# Interface substitutions in a minibinder against a Pyroglyphidae BTB domain-containing protein

The binder covers a largely helical surface of a BTB domain-containing protein from Pyroglyphidae, where a hydrophobic patch is bordered by charged side chains and a loop. The effect of each sequence change is inferred by computation, and neither the structures nor the outcomes are measured.

Target sequence: MQANNDQQQQQQLQKNRMMISNSNNNKRKKIDFCQMEIFKKFQNPYYCVISNDEYDFICHRIFIMAMSDYFRSLFDQTEDYYDYCRKKIPRIYLKQFDNHTLESFIKFAYTLRLEHDDDDSLETLEIMKKLLEFSNYINCVEMMEYLQMKMMNFHLKNEK

Starting binder sequence: MLKIKGPKKEILKIGNKRFYAAELEDGRVIVSLIENKDGKERELDFIILTKEEANELFKLINN

In silico complex, binder last:
């Protein structure tokens, strides 16, 4: 294990962050889960990017790998890299899935919960159906089972 | 080689994968992702956290 916490490294990390932002100053939008206040304190050297046609979602690889062997296999095979903090990190491109689906999956990978868990609206059901399709695509059993239970409870509530 | 100073504790189970947390000699916490497949354990990844970061992670998991 290496603890690399000196002031020069801290300044270099800040410069790397600025340089990555400039190199990605294209028309693509970015959500950086690694820079969220709760998560930015993690000193994990292994990052990844999950992308569709509009967004790049930067996140900690360990949480994604815990959810899906599909992603673990892709990280081993990908030749698509993203420059982040002077590192080339793996990027997985999934154009068929919309922003909300990818963001919801990543939030689930970090927290094991979905936003609006207690919302029984039809809009929430449609979101869950899209997430279930995604869960099946990536073979994420934990999210599939979570969604199937939530959708069954929704159905039972609406039968009365 | 990392020196673990205390017991390794399972903090989260996801199918055949588990997160374990252990304290290091310098007071930081290592969180390891371990896969148990075909009776064999394999470390897939790890993250090293300060004690404060680890406490925040534990709150998120237990929330």
């Amino acid at each position: 294990m290496q603890a690399n916490n000196d002031q020069q490294q801290q300044q270099q990390l800040q410069k790397n962050r600025m340089m990555i932002s400039n190199s990605n100053n294209n028309k693509r939008k970015k959500i950086d889960f690694c820079q969220m206040e709760i998560f930015k304190k993690f000193q994990n050297p292994y990052y990844c990017v999950i992308s569709n046609d509009e967004y790049d979602f930067i996140c900690h690889r360990i949480f994604i790998m815990a959810m899906s062997d599909y992603f673990r296999s892709l990280f081993d095979q990908t030749e698509d890299y993203y420059d982040y903090c002077r590192k080339k990190i793996p990027r997985i491109y999934l154009k068929q899935f919309d922003n909300h689906t990818l963001e919801s999956f990543i939030k689930f990978a970090y927290t094991l919960r979905l936003e609006h868990d207690d919302d029984d609206s039809l809009e929430t059901l449609e979101i869950m159906k899209k997430l279930l399709e995604f869960s099946n695509y990536i073979n994420c059993v934990e999210m599939m089972e979570y969604l199937q239970m939530k959708m069954m409870n929704f159905h039972l509530k609406n039968e009365k | 080689m990392l020196k673990i100073k205390g017991p390794k504790k399972e903090i989260l189970k996801i199918g055949n994968k588990r997160f374990y947390a252990a304290e290091l000699e310098d007071g930081r916490v290592i969180v390891s992702l371990i896969e148990n497949k075909d009776g064999k354990e394999r470390e897939l990844d790890f993250i090293i956290l300060t004690k404060e970061e680890a406490n925040e992670l534990f709150k998120l998991i237990n929330n």

The target's patch includes Ile62, Met65, Ala66 and Met67, with Arg61, Asp69, Arg72 and Glu142 around it and Lys41 and Phe42 to one side. The 63-residue binder meets it with four strands and a helix. All substitutions are in the binder, and each mutant is built from and compared with the incumbent, the best design so far.

## 1. F19Y, L44S, I47F, L57M

If F19Y, L44S, I47F and L57M are engineered into the binder, the target is predicted to find it a looser partner. In the starting design, binder Phe19 rests on target Ile62 and Ala66, Leu44 on target Arg72, and Ile47 on target Asn44 and Ile62, while Leu57 only grazes the target. The mutant has no reliable placement. Added polarity at positions 19 and 44 may be responsible, but the four effects cannot be separated.

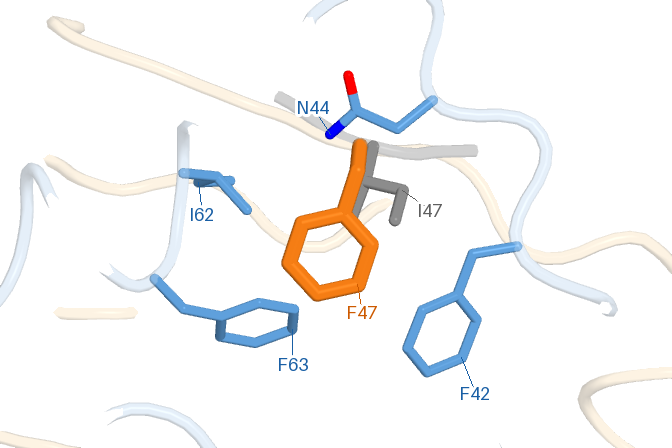
I47F near target Phe42, Asn44, Ile62 and Phe63, with the mutant laid onto the earlier pose (old side chain gray, new orange, target residues blue). The close-ups each come from a single predicted structure, whose polar contacts are dashed; only those that persist from model to model count as bonds in the text.

## 2. L12I, F46L, I47F, E53D

Following L12I, F46L, I47F and E53D, the binder is expected to bind much more tightly. On strand 4, Phe47 lies against target Phe42 and Ile62, exchanging the Asn44 contact for an aromatic neighbour. The helix residue Asp53 forms a salt bridge with target Lys41, giving up the contacts Glu53 made with target Phe42. Ile12 still touches target Leu112, and position 46 stays marginal.

Binder Ile48 also gains a backbone-to-backbone hydrogen bond with target Gln43, and Leu49 reaches target Lys41. Better seating of strand 4 plausibly explains the gain, although no substitution is isolated. All four are carried forward.

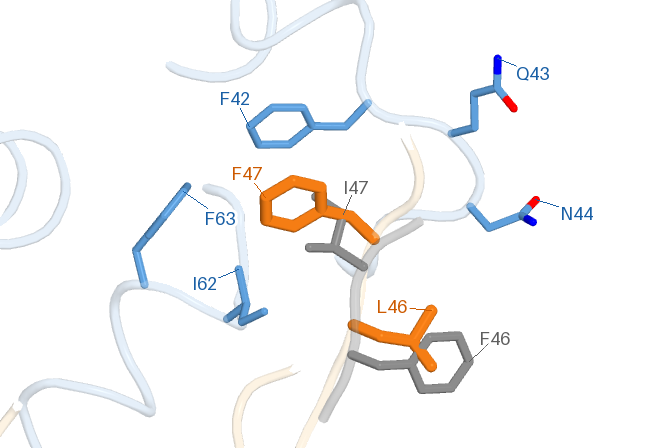
I47F and F46L near target Phe42, Gln43, Asn44, Ile62 and Phe63.

## 3. F19Y, I48V

Carrying F19Y and I48V, the binder is predicted to bind far worse than the incumbent. Phe19, on strand 2, sits against target Ile62, Phe63 and Ala66, and Ile48 pairs with target Gln43. No dependable complex emerges for the mutant. Valine retains the backbone groups needed for pairing, so suspicion falls more on the tyrosine hydroxyl, which could be buried without a partner.

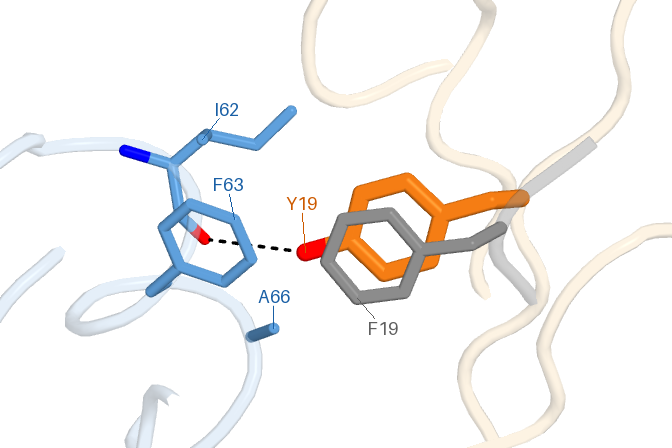
F19Y beside target Ile62, Phe63 and Ala66.

## 4. F19V, E35A

The computed verdict on F19V and E35A is sharply reduced binding. Valine is probably too short to cover the patch under Phe19. Alanine removes the strand 3 salt bridge from Glu35 to target Arg72, along with a like-charge approach to target Asp69. Either loss could explain why the mutant's position is uncertain.

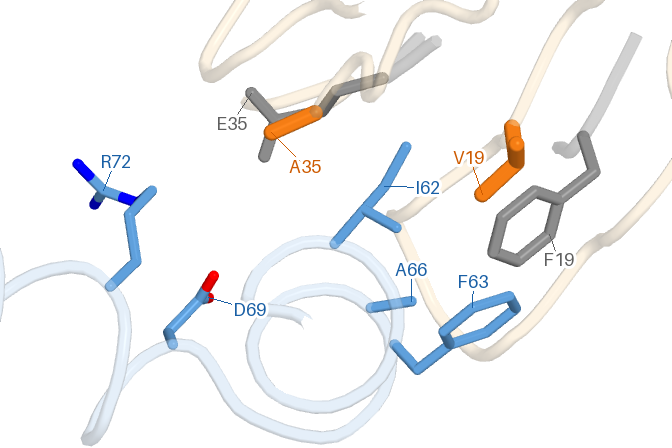
F19V and E35A with target Ile62, Phe63, Ala66, Asp69 and Arg72.

## 5. R42D, F47Y, T50H, E56V

In the prediction, R42D, F47Y, T50H and E56V together probably lower affinity greatly. The binder docks differently. Its Tyr47 touches target Phe42 and Phe63 instead of Phe42 and Ile62. His50, in a loop formerly just brushing target Gln43, hydrogen-bonds to target Arg72 and the Met65 backbone. Val56 lacks the contact of Glu56 with target Ile38. Asp42 might be expected to turn repulsion from target Arg72 into attraction, but it finds no stable partner. The new hydrogen bonds apparently do not compensate for the original arrangement.

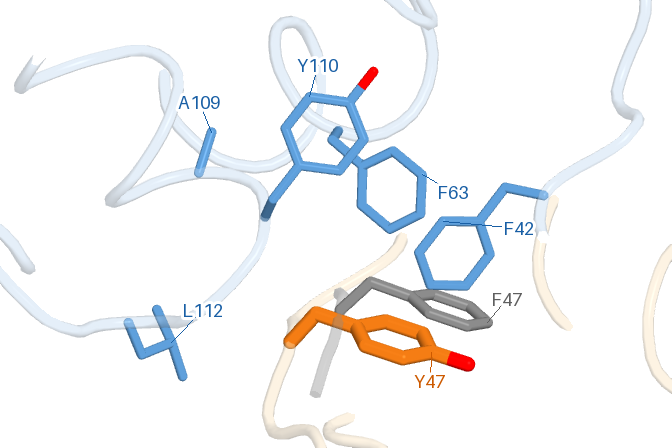
F47Y near target Phe42, Phe63, Ala109, Tyr110 and Leu112, with the old binder laid onto the new pose.

## 6. I14P, E56K

With I14P and E56K engineered in, the target is expected to find the binder a far looser partner. Ile14, on strand 1, contacts target Ala66, Met67 and Glu142, and proline, lacking an amide hydrogen, may distort that strand. Lys56 reverses a charge on the helix beside target Ile38. The mutant cannot be positioned with confidence.

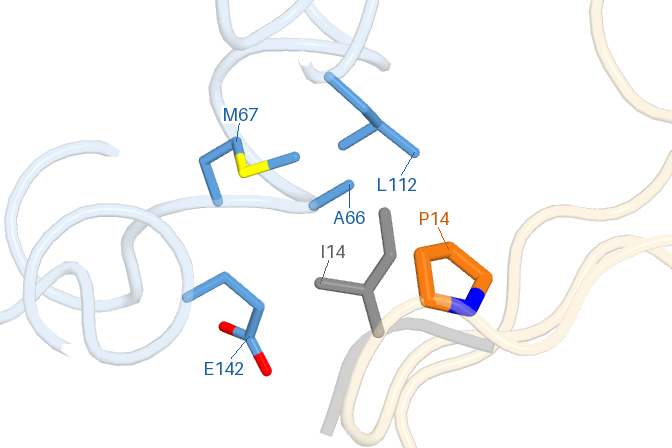
I14P near target Ala66, Met67, Leu112 and Glu142, with the mutant laid onto the earlier pose.

## 7. K17Q, E56H

After K17Q and E56H, the binder is predicted to hold the target much less tightly. Lys17, on strand 2, lies across target Ala66 and forms a salt bridge with target Asp69, which neutral glutamine cannot reproduce. Histidine also replaces the glutamate beside target Ile38. No clear binding mode remains, and either change may contribute.

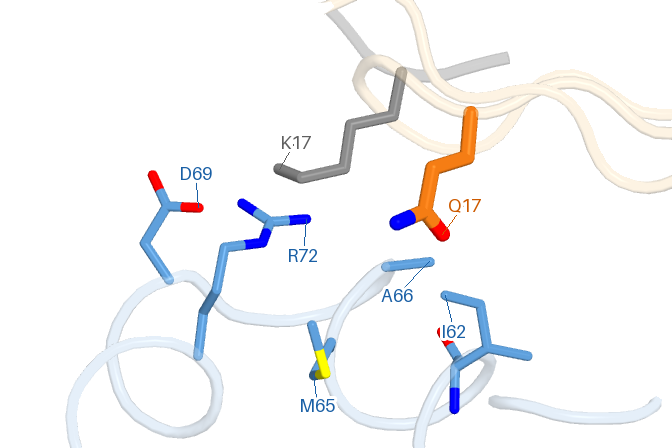
K17Q with target Ile62, Met65, Ala66, Asp69 and Arg72.

## 8. K17Y, F19I, L44Q, I48A

Bearing K17Y, F19I, L44Q and I48A, the binder is modelled as binding far worse than the incumbent. The set removes the charge facing target Asp69, the ring over target Ile62, the leucine against target Arg72 and most of the side chain beside target Gln43. Docking becomes unreliable, possibly through the sum of these losses.

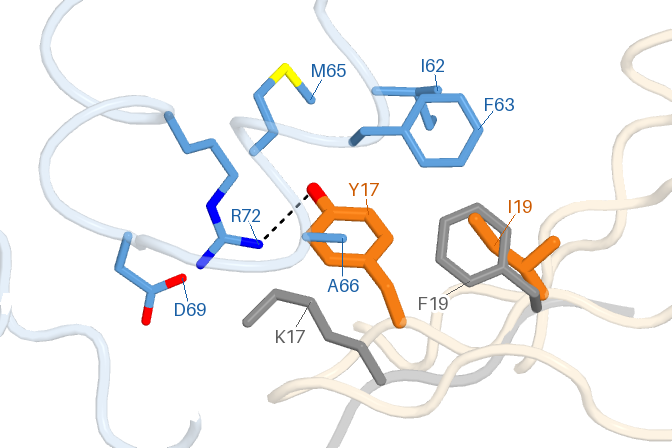
K17Y and F19I with target Ile62, Phe63, Met65, Ala66, Asp69 and Arg72.

## 9. L33V, L46E, E56D, L57V

The predicted verdict on L33V, L46E, E56D and L57V is greatly reduced binding. Leu33, on strand 3, covers target Ile62, Met65 and Ala66, while Glu56 and Leu57 reach target Ile38. All three are shortened, and Glu46 adds a charge at the interface margin. The mutant finds no trustworthy orientation, perhaps because the shorter side chains leave gaps.

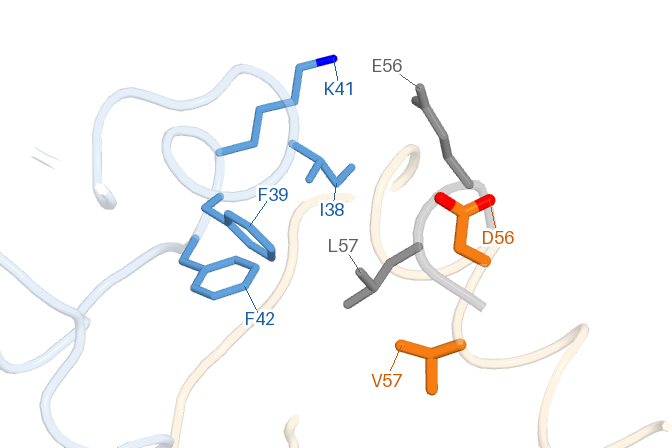
E56D and L57V near target Ile38, Phe39, Lys41 and Phe42, with the mutant laid onto the earlier pose.

## 10. F19M, L44F, F47W, E56L

By computation, F19M, L44F, F47W and E56L probably cause a large drop in affinity. Flexible methionine replaces the ring on target Ile62, Phe63 and Ala66. Larger rings take the places beside target Arg72 and Phe42, and leucine faces target Ile38. The resulting complex is poorly defined. Every new residue is hydrophobic, which suggests that nonpolar character alone is insufficient.

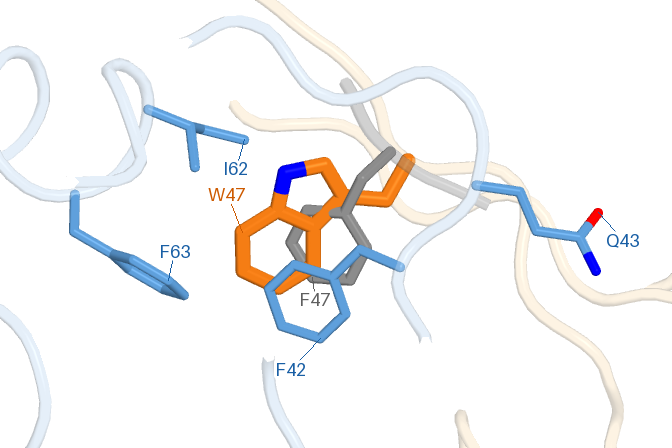
F47W near target Phe42, Gln43, Ile62 and Phe63, with the mutant laid onto the earlier pose.

## 11. G15R, L57M

If G15R and L57M are introduced, the target is predicted to find the binder an essentially unchanged partner. Arg15 keeps the loop's backbone hydrogen bond to target Glu142 and adds contact with that residue and target Val141, without a salt bridge. Met57 touches target Phe42 where Leu57 touched Ile38. Both positions appear to have some latitude, and the incumbent stays.

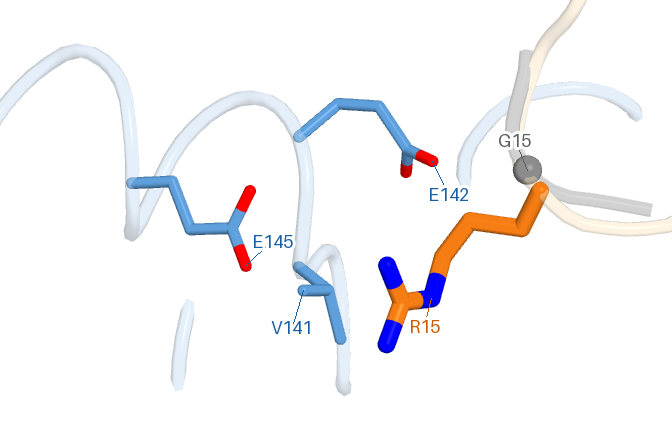
G15R beside target Val141, Glu142 and Glu145.

## 12. I14W, E56R

Following I14W and E56R, the binder is expected to bind much less tightly. Tryptophan may be too bulky for the space Ile14 occupies between target Ala66, Met67 and Glu142, and the mutant has no credible placement. Every mutant that replaces Glu56 has fared badly, although always with other substitutions, and its contact with target Ile38 does not explain a need for glutamate.

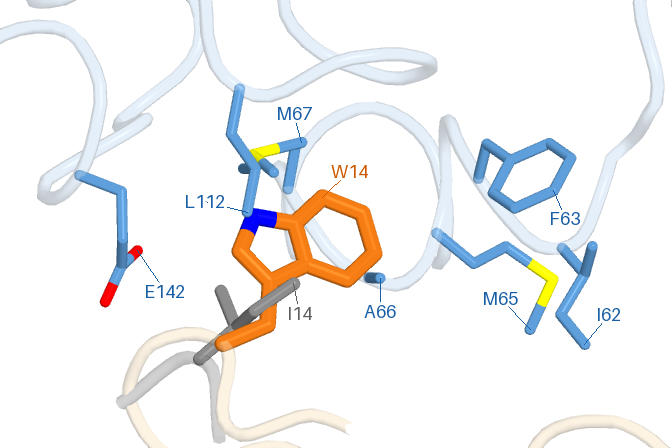
I14W near target Ile62, Phe63, Met65, Ala66, Met67, Leu112 and Glu142, with the mutant laid onto the earlier pose.

## 13. E35K, F47W

Carrying E35K and F47W, the binder is predicted to bind far worse than the incumbent. Lys35 could in principle pair with target Asp69, but it replaces the salt bridge to target Arg72 with a like charge. Tryptophan may crowd the site between target Phe42 and Ile62. The docked position is again uncertain.

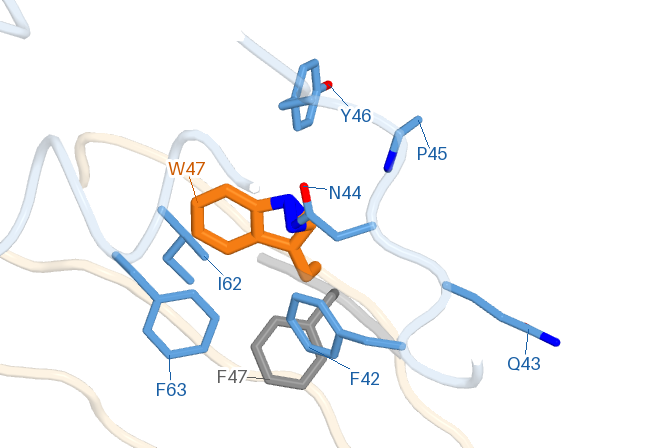
F47W with target Phe42, Gln43, Asn44, Pro45, Tyr46, Ile62 and Phe63.

## 14. L33I, I48T

The modelled verdict on L33I and I48T is severely reduced binding. Isoleucine branches nearer the backbone than Leu33 and may fit poorly over target Ile62, Met65 and Ala66. Threonine puts a hydroxyl where Ile48 meets target Gln43. Although both changes are modest, no convincing complex forms.

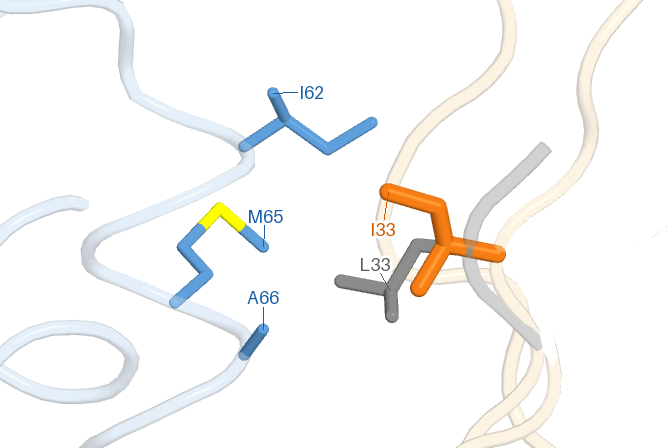
L33I near target Ile62, Met65 and Ala66, with the mutant laid onto the earlier pose.

## 15. F47I, I48V

According to the prediction, F47I and I48V probably boost affinity. Ile47 keeps the contacts with target Phe42 and Ile62, and Val48 keeps the backbone pairing with target Gln43. Binder Leu57 gains target Phe39 and Leu60 gains target Ile38, while Leu49 loses target Lys41. The smaller side chains may let the helix settle closer. Both substitutions are carried forward. Their success indicates that Phe47 is dispensable and points further to F19Y as the liability in mutant 3.

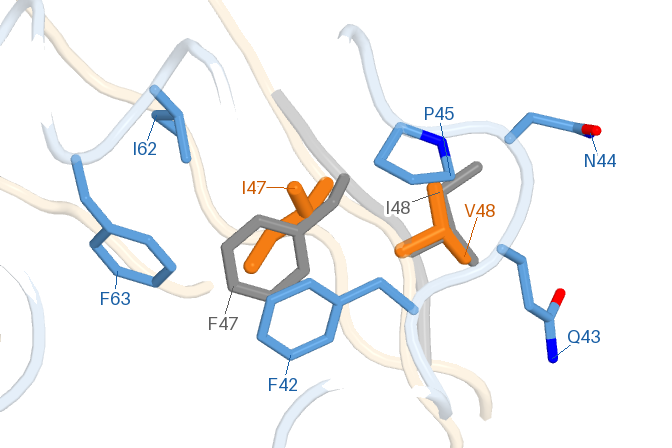
F47I and I48V with target Phe42, Gln43, Asn44, Pro45, Ile62 and Phe63.

## 16. L46H, I47V

If L46H and I47V are engineered in, the target is expected to find the binder a much looser partner. Whereas Leu46 only skims target Ile62, His46 makes a backbone hydrogen bond to target Asn44. Val47 retains target Phe42 and Ile62 and adds Asn44. Binder Asp45 also bonds to target Asn44 but loses its salt bridge with target Arg61. Binder Lys17 nears the like-charged target Arg72, and Leu57 leaves target Phe39. These costs seem to outweigh the added hydrogen bonds, including one from Gly15 to target Glu142.

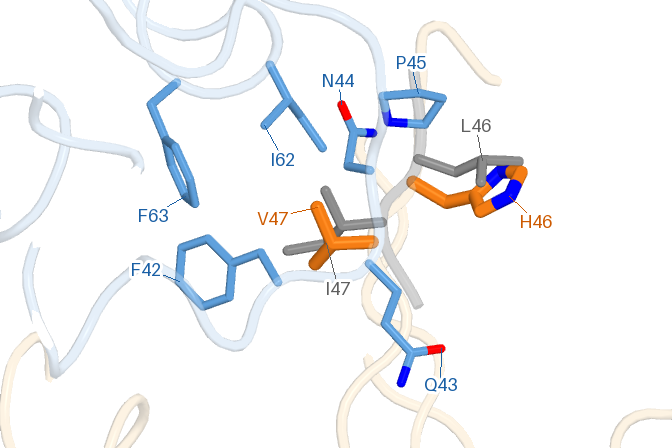
I47V and L46H with target Phe42, Gln43, Asn44, Pro45, Ile62 and Phe63.

## 17. L46Y, I47V

Following L46Y and I47V, the binder is predicted to bind more tightly. Val47 sits against target Phe42 and Ile62 as Ile47 does, and Tyr46 remains peripheral. Binder Leu49 regains target Lys41, while Ile12 loses target Leu112 and Leu57 loses target Phe39 and Phe42. These contacts do not account for the gain. However, this mutant differs from the previous one only at position 46, so tyrosine is strongly favored over histidine there, perhaps because the Asp45 salt bridge survives. Both substitutions are carried forward.

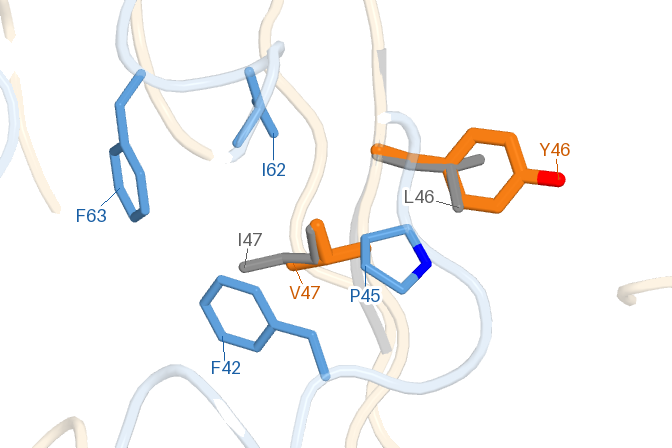
I47V and L46Y with target Phe42, Pro45, Ile62 and Phe63.

## 18. K17W, V47L

Carrying K17W and V47L, the binder is computed to bind far worse than the incumbent. Tryptophan abolishes the salt bridge to target Asp69, and leucine alters the shape presented to target Phe42 and Ile62. The mutant cannot be placed reliably. All three replacements of Lys17 accompany large losses, consistent with a need for its charge, although none is tested alone.

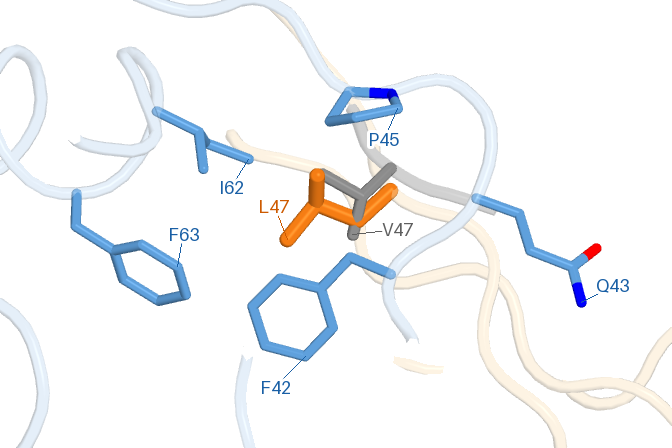
V47L with target Phe42, Gln43, Pro45, Ile62 and Phe63.

## Final design and target preferences

Mutant 17 is the best design overall. It differs from the start by L12I, F46Y, I47V, I48V and E53D, has a confidently modelled interface, and is predicted to bind far better.

Final binder sequence: MLKIKGPKKEIIKIGNKRFYAAELEDGRVIVSLIENKDGKERELDYVVLTKEDANELFKLINN

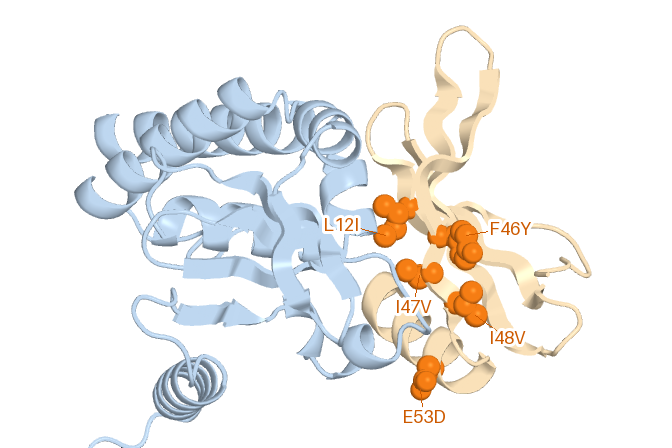
The whole final complex, with the target pale blue, the binder pale orange and the side chains that differ from the start as orange spheres.

The predictions favor a closely fitted hydrophobic centre, with binder Phe19 and Leu33 over target Ile62 and Ala66, and Ile14 against target Met67. Around it, they favor keeping the salt bridges from binder Lys17 to target Asp69, Glu35 to target Arg72, and Asp45 to target Arg61.

On strand 4, position 47 suits a nonpolar residue between target Phe42 and Ile62. Phenylalanine, isoleucine and valine each appear in an improved design. Position 48 suits valine or isoleucine, with its backbone paired to target Gln43, and position 46 accepts tyrosine. From the helix, Asp53 meets target Lys41, while Glu56, Leu57 and Leu60 cover target Ile38.

The predictions disfavor histidine at position 46. Less certainly, because the substitutions come in groups, they disfavor replacing Phe19, Leu33, Leu44 or Glu56, removing the paired charges, and placing proline or tryptophan at 14 or tyrosine, tryptophan or leucine at 47.